# Mutating an antibody Fv against a Streptomycetaceae acyl carrier protein

The target, an acyl carrier protein (residues unprefixed): MTTTRYAHLTHRLVHKFQVDPAVIHPEASLSDLELDSLAVVELTMTLQDDWGISLDNSETPPGTTLSQLLSMAAQAPPLNP

The starting Fv (H: for heavy, L: for light, each numbered sequentially): VH: DVQLQESGPSLVKPSQTLSLTCSVTGDSITRRRWSWIRKFPGNRLEYMGYVSREGRLYYNPSLKSRISITRDTSKNQYYLDLNSVTTEDTATYYCANLIRGYWGQGTLVTVSA VL: DIVLTQSPATLSVTPGNSVSLSCRASQSVGNNLHWYQQKSHESPRLLIKAASTRMSGIPSRFSGSGSGTDFTLSINSVETEDFGMYFCQQEGWTTNTFGGGTKLEIK

Co-folded model of the target and the binder:
Amino acid sequence: MTTTRYAHLTHRLVHKFQVDPAVIHPEASLSDLELDSLAVVELTMTLQDDWGISLDNSETPPGTTLSQLLSMAAQAPPLNP
Amino acid sequence: DVQLQESGPSLVKPSQTLSLTCSVTGDSITRRRWSWIRKFPGNRLEYMGYVSREGRLYYNPSLKSRISITRDTSKNQYYLDLNSVTTEDTATYYCANLIRGYWGQGTLVTVSA
Amino acid sequence: DIVLTQSPATLSVTPGNSVSLSCRASQSVGNNLHWYQQKSHESPRLLIKAASTRMSGIPSRFSGSGSGTDFTLSINSVETEDFGMYFCQQEGWTTNTFGGGTKLEIK
Repeated sequence: MTTTRYAHLTHRLVHKFQVDPAVIHPEASLSDLELDSLAVVELTMTLQDDWGISLDNSETPPGTTLSQLLSMAAQAPPLNP
Repeated sequence: DVQLQESGPSLVKPSQTLSLTCSVTGDSITRRRWSWIRKFPGNRLEYMGYVSREGRLYYNPSLKSRISITRDTSKNQYYLDLNSVTTEDTATYYCANLIRGYWGQGTLVTVSA
Repeated sequence: DIVLTQSPATLSVTPGNSVSLSCRASQSVGNNLHWYQQKSHESPRLLIKAASTRMSGIPSRFSGSGSGTDFTLSINSVETEDFGMYFCQQEGWTTNTFGGGTKLEIK
């Protein structure tokens, strides 16, 4: 699931957010991807819809890595508990 | 290699608008966030603001009433306008991407009558 | 707004000795703290990203440590090319701030 979710996340970053695939790796921060705060809100909403989970946007400062984001998602409650 | 180059006047009179251009080569201006930073006499650095990849603007609140950042994607350039300057705006101005560590050479702008 | 306080303001050192430069944030910045070097007549150069990650091409004598509010840049066995200004910088979503700098000069 996490490996599948990483591939899903990468696909969204490249195709929806137009992030350069060369800068995407698990230890890259949201800042390293040059996403601004609004793009991060759009990203978390996209993942909530895609995965049926509830993510807390207040916990995503610029230094948040993709592996940390996936860990948050793995621990997130479903949208419909 | 990514290169940034500031251009514009070296002398501006008080109350006028300071206008600078940053020319970017080696990368597309829409793929990165691009900032303006200035260094005052006495070596104090001040972050001024940036334009995001998506074209959204984020300004230092201390400058928000006077600063404008724009870009021209067809020329691969972005710009700084600082309105109503005083002698306290005398500084070396840099364009930069802080995430990748790309900096221009800097251009000294003196505000004097 | 976050204030970064660097100390000391000036640090005199004999080449070959080691030094530590301090940066203290007014509130926690996690690891979103970066270090720059600026030599006379040059643009700033990014040395350390995210408190401790050395940028490509930066000599191994430079290292960064700390998290939250207290950060240190260490230079092991200072070389003559290392003299100049050192700045810390914090990264936020909408604003960035720089410390006041430490001047590293020859003793």

All structures and effects described here come from computation rather than measurement.

## 1. H:R56P + H:I99L + H:R100E

Grafting H:R56P + H:I99L + H:R100E onto the starting design, our first incumbent, is predicted to loosen its grip sharply. The variant has no reliable placement on the target. In the incumbent, H:R56 forms a salt bridge with D36, H:I99 rests against S31, D32 and E34, and H:R100 pairs with E34. Removing positive charge and adding a carboxylate beside this acidic patch plausibly hurts, though no single mutation can be blamed.

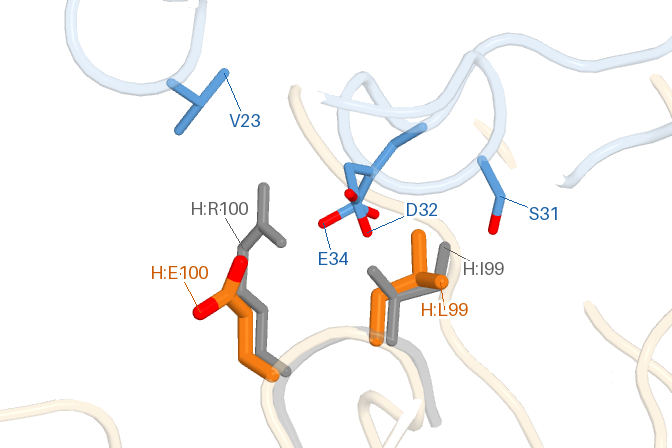
H:I99L and H:R100E laid onto the incumbent's pose near V23, S31, D32 and E34, with old side chains gray, new ones orange and target residues blue. Dashes in these pictures mark polar contacts in a single prediction; some don't hold up in repeat predictions, and the text doesn't count them.

## 2. L:T94E

If the binder takes on L:T94E, its engagement with the target will likely stay about the same. Neither threonine nor glutamate makes a lasting contact from this CDR-L3 position here, and the incumbent stays.

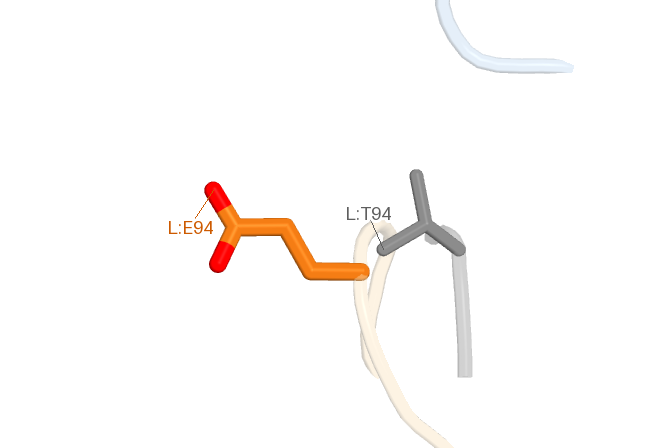
L:T94E, with no target residue close enough to draw.

## 3. H:L57A + L:M55V + L:N96S

Note that H:L57A + L:M55V + L:N96S is expected to leave the complex about as stable as before. None of these positions holds the target with either residue. Elsewhere, heavy-chain arginines gain contacts while L:E91 and L:W93 lose some, which may even out. The mutations are dropped.

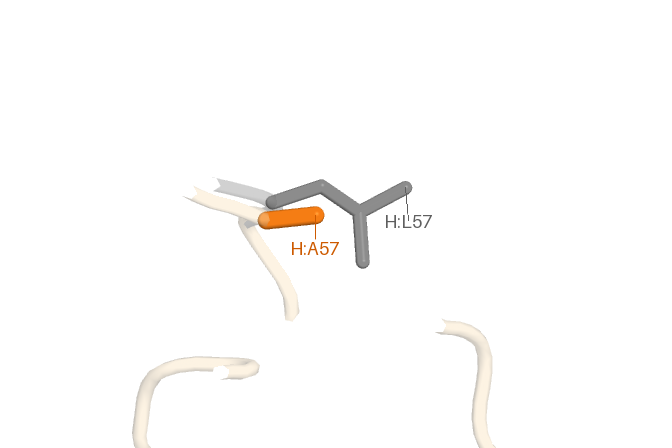
H:L57A, with no target residue within drawing range.

## 4. H:R31H + H:R53H + H:I99T

Adding H:R31H + H:R53H + H:I99T gives a much looser predicted grip, so the incumbent stands. H:31 loses its salt bridge to D20. H:53 keeps a hydrogen bond to the F17 backbone but lets go of Q18 and E34, and H:99 loses S31. Nearby, H:R32 no longer pairs with E34, and H:Y58 leaves D36. Histidine is shorter than arginine and mostly neutral, so it may be a poor substitute on this acidic surface.

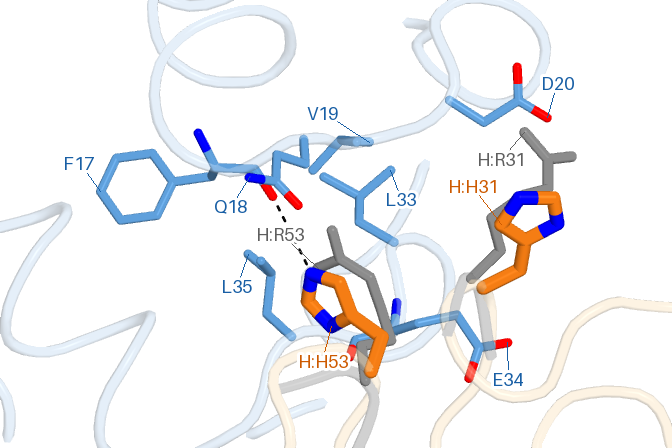
H:R53H and H:R31H near F17, Q18, D20 and E34.

## 5. H:E54R + L:N32E + L:N96T

With H:E54R + L:N32E + L:N96T, engagement will likely be severely impaired, and the set is discarded. H:E54 sits near the like-charged D36, so arginine looks helpful on paper, yet no dependable pose emerges. L:N32 only grazes P62 and G63 in the incumbent, and L:N96 has no stable partner. These contacts do not explain the loss.

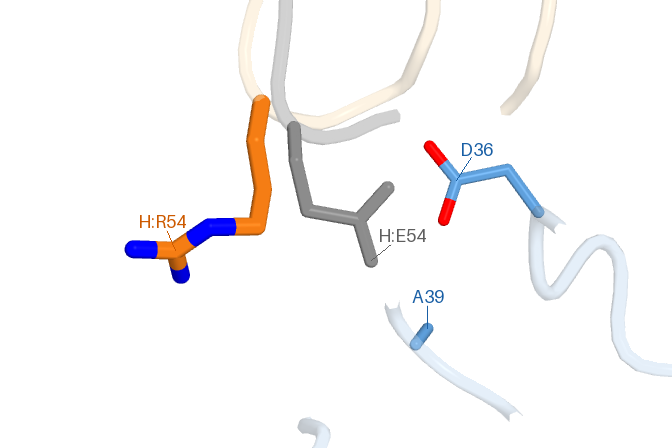
H:E54R laid onto the incumbent's pose near D36 and A39.

## 6. H:I99P

H:I99P is expected to strengthen the complex, and this variant becomes the incumbent. Proline keeps isoleucine's packing against S31 and E34 but gives up D32. H:R33 gains a hydrogen bond to S31 and packing on E34, and H:Y50 settles against D36, although H:R100 loses its E34 salt bridge. The ring may stiffen CDR-H3 in a shape that seats its neighbors better.

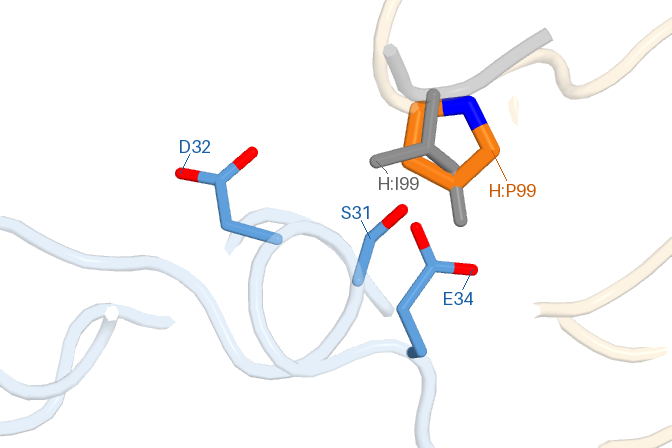
H:I99P beside S31, D32 and E34.

## 7. H:R33L + H:E54Y + H:R56P

Putting H:R33L + H:E54Y + H:R56P on the incumbent greatly loosens its modelled grip and leaves the docking uncertain. Leucine cannot reproduce the side-chain hydrogen bonding of H:R33, which engages S31, E34 and L35. Proline removes the H:R56 salt bridge to D36. Those losses could outweigh any relief from neutralizing H:54, and nothing is kept.

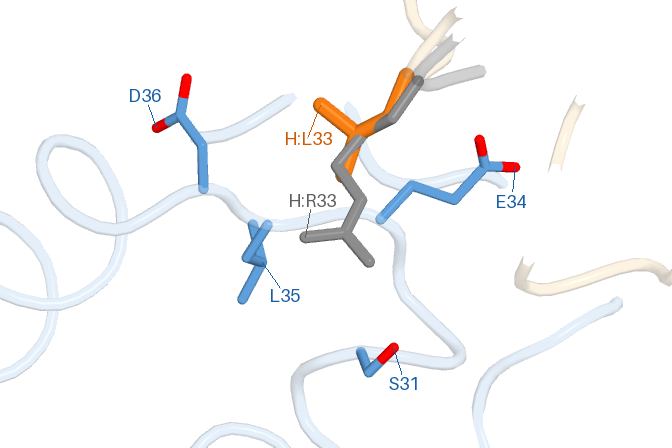
H:R33L near S31, E34, L35 and D36.

## 8. L:W93K

If the binder takes on L:W93K, its engagement will likely be badly impaired. The tryptophan lies against L30, L35, D36, S37, V40, P61 and P62, and hydrogen-bonds to the T60 backbone. With lysine, no credible pose remains. A thin, charged chain presumably cannot fill this largely hydrophobic site, so tryptophan stays.

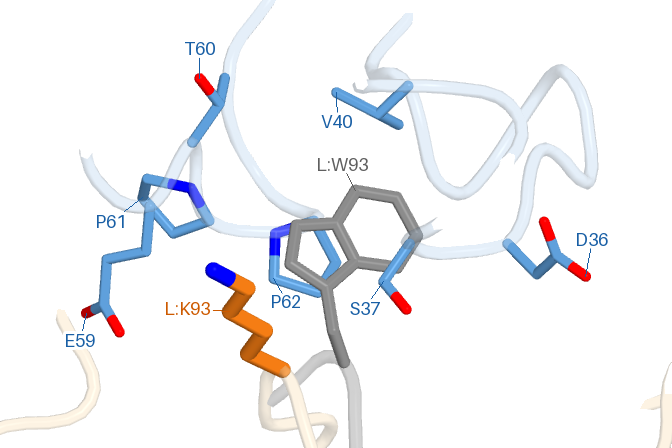
L:W93K near D36, S37, V40, T60, P61 and P62.

## 9. L:N32Y

L:N32Y is expected to leave the complex essentially as strong as it was. Tyrosine trades asparagine's hydrogen bond to the G63 backbone for one to S29, and spreads over S29, S31, P62 and G63. The wider contact brings no clear benefit, and the incumbent is unchanged.

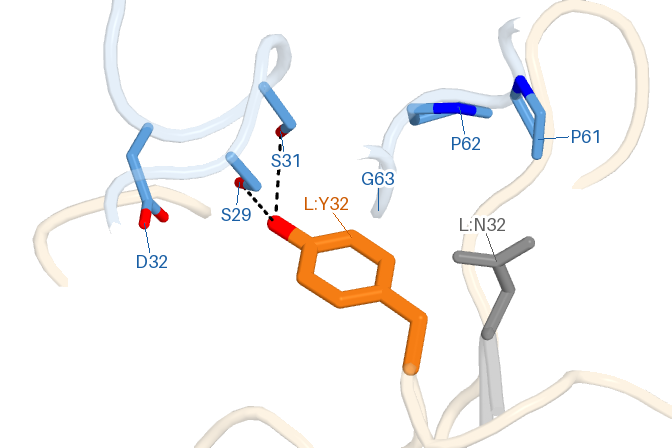
L:N32Y near S29, S31, P62 and G63.

## 10. H:R100Y + L:T94E

Grafting on H:R100Y + L:T94E improves the predicted grip, and both are carried forward. H:Y100 preserves arginine's hydrogen bond to the D32 backbone and adds packing against D32 and E34. L:E94 now hydrogen-bonds to S37, while H:Y58 gains contacts with S37 and L38. L:T94E alone was neutral in variant 2, but that was before H:I99P and it made no steady contact then, so either mutation may contribute here.

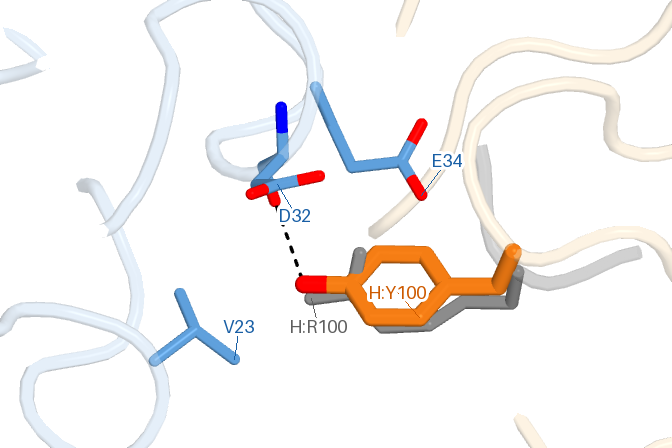
H:R100Y near V23, D32 and E34.

## 11. H:Y100R + L:N32D + L:G92D

Should the binder take on H:Y100R + L:N32D + L:G92D, engagement will likely suffer heavily. H:R100 regains the E34 salt bridge but lacks tyrosine's packing. L:D32 keeps the G63 hydrogen bond and loses touch with P61, while L:92 only skims P62 either way. Lost packing, added negative charge or the loss of a flexible glycine could each matter. The incumbent holds.

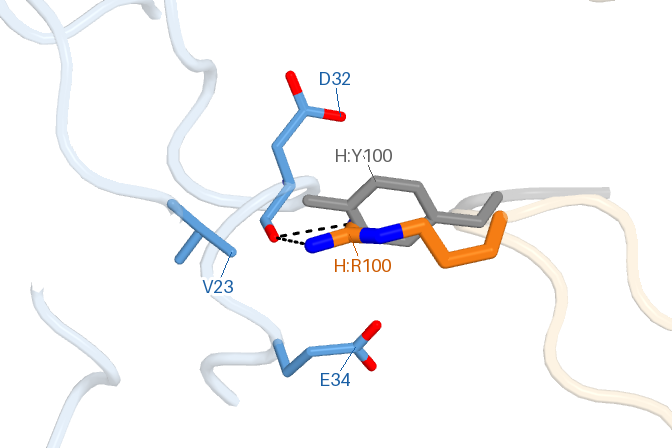
H:Y100R near V23, D32 and E34.

## 12. H:S52R

H:S52R is expected to weaken the complex drastically and is not adopted. Serine sits snugly against D36 and hydrogen-bonds to it, whereas the arginine variant finds no trustworthy pose. The charge is complementary, but there is probably no room for so long a side chain.

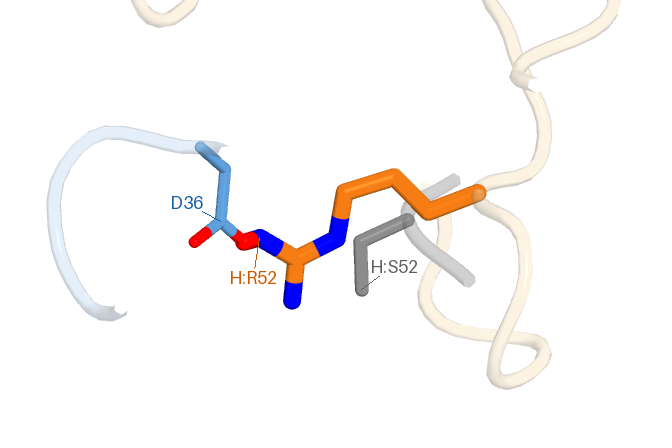
H:S52R beside D36.

## 13. H:R31Y + H:R33I + L:G92A

Introducing H:R31Y + H:R33I + L:G92A makes the predicted grip far looser, with no convincing pose, so the incumbent remains. H:R31 and L:G92 are only marginally in contact at this stage, whereas H:R33 engages S31, E34 and L35. As in variant 7, losing that arginine to a nonpolar residue is the natural suspect, though neither variant isolates it.

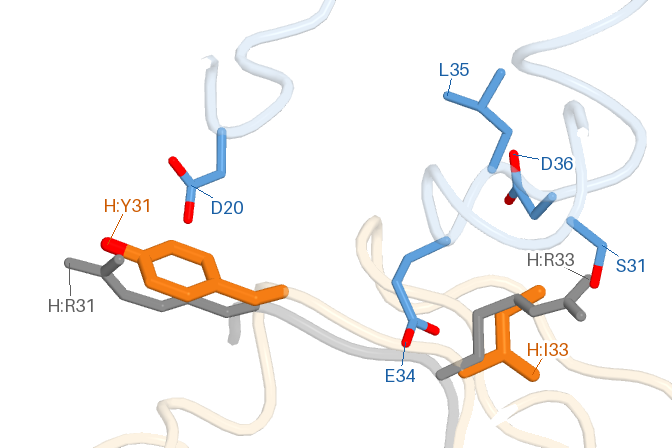
H:R33I and H:R31Y laid onto the incumbent's pose near D20, S31, E34, L35 and D36.

## 14. H:E54K + L:N32D

With H:E54K + L:N32D, engagement will likely be impaired, and the pair is set aside. H:K54 removes the like-charge pairing with D36 and hydrogen-bonds to Q18, while L:D32 again keeps G63 but loses P61. H:R56 gains a salt bridge to E42, but H:Y58 loses its hydrogen bonds to D36 and the L38 backbone. A shift in CDR-H2 may cost more than the charge swap gains.

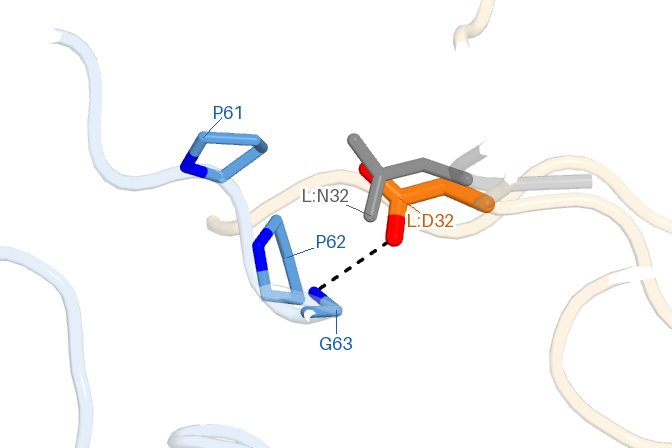
L:N32D near P61, P62 and G63.

## 15. H:L57T + L:N32D + L:M55L

Note that H:L57T + L:N32D + L:M55L is expected to strengthen the complex, making this the new incumbent. H:57 and L:55 have no steady target contact before or after, and L:D32 again retains G63 while losing P61. The contacts do not account for the gain. L:N32D is evidently tolerable here, which points suspicion toward its partners in variants 11 and 14.

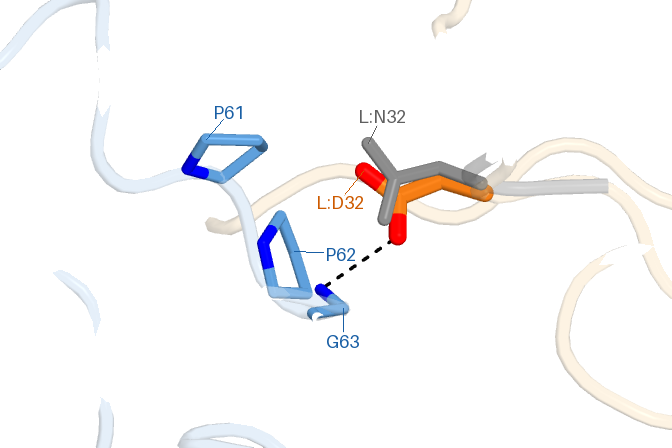
L:N32D alongside P61, P62 and G63.

## What the predictions favor

The best design overall is variant 15: VH: DVQLQESGPSLVKPSQTLSLTCSVTGDSITRRRWSWIRKFPGNRLEYMGYVSREGRTYYNPSLKSRISITRDTSKNQYYLDLNSVTTEDTATYYCANLPYGYWGQGTLVTVSA VL: DIVLTQSPATLSVTPGNSVSLSCRASQSVGNDLHWYQQKSHESPRLLIKAASTRLSGIPSRFSGSGSGTDFTLSINSVETEDFGMYFCQQEGWETNTFGGGTKLEIK

It carries H:L57T + H:I99P + H:R100Y + L:N32D + L:M55L + L:T94E. Its modelled interface is confident, and it is predicted to bind far better than the start.

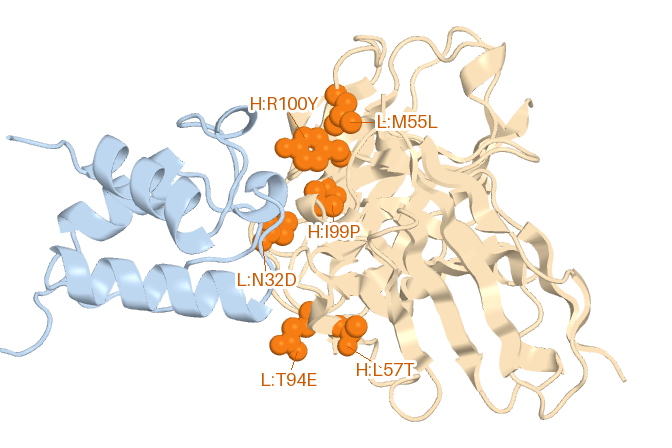
The final complex, with the target pale blue, the binder pale orange and side chains that differ from the start as orange spheres.

The predictions favor arginines and hydrogen-bonding groups around the target's acidic residues. H:R31 meets D20, and H:R32, H:R33, H:R53 and H:N97 surround E34. D36 is held by H:R56, H:Y58 and the small H:S52, while L:K49 pairs with target D32.

Shape matters too. The models prefer a large aromatic at L:93 for the site lined by L30, L35, V40, P61 and P62, and a rigid proline at H:99. Tyrosine at H:100 and glutamate at L:94, facing S37, are favored as a pair.

Avoid bulk at H:52 and lysine at L:93. Be wary of replacing the CDR-H1 and CDR-H2 arginines or H:E54, since every variant that does so is predicted to bind worse, albeit always with other mutations present. Positive charge alone is not enough for this acidic target: it appears to help only where the side chain fits.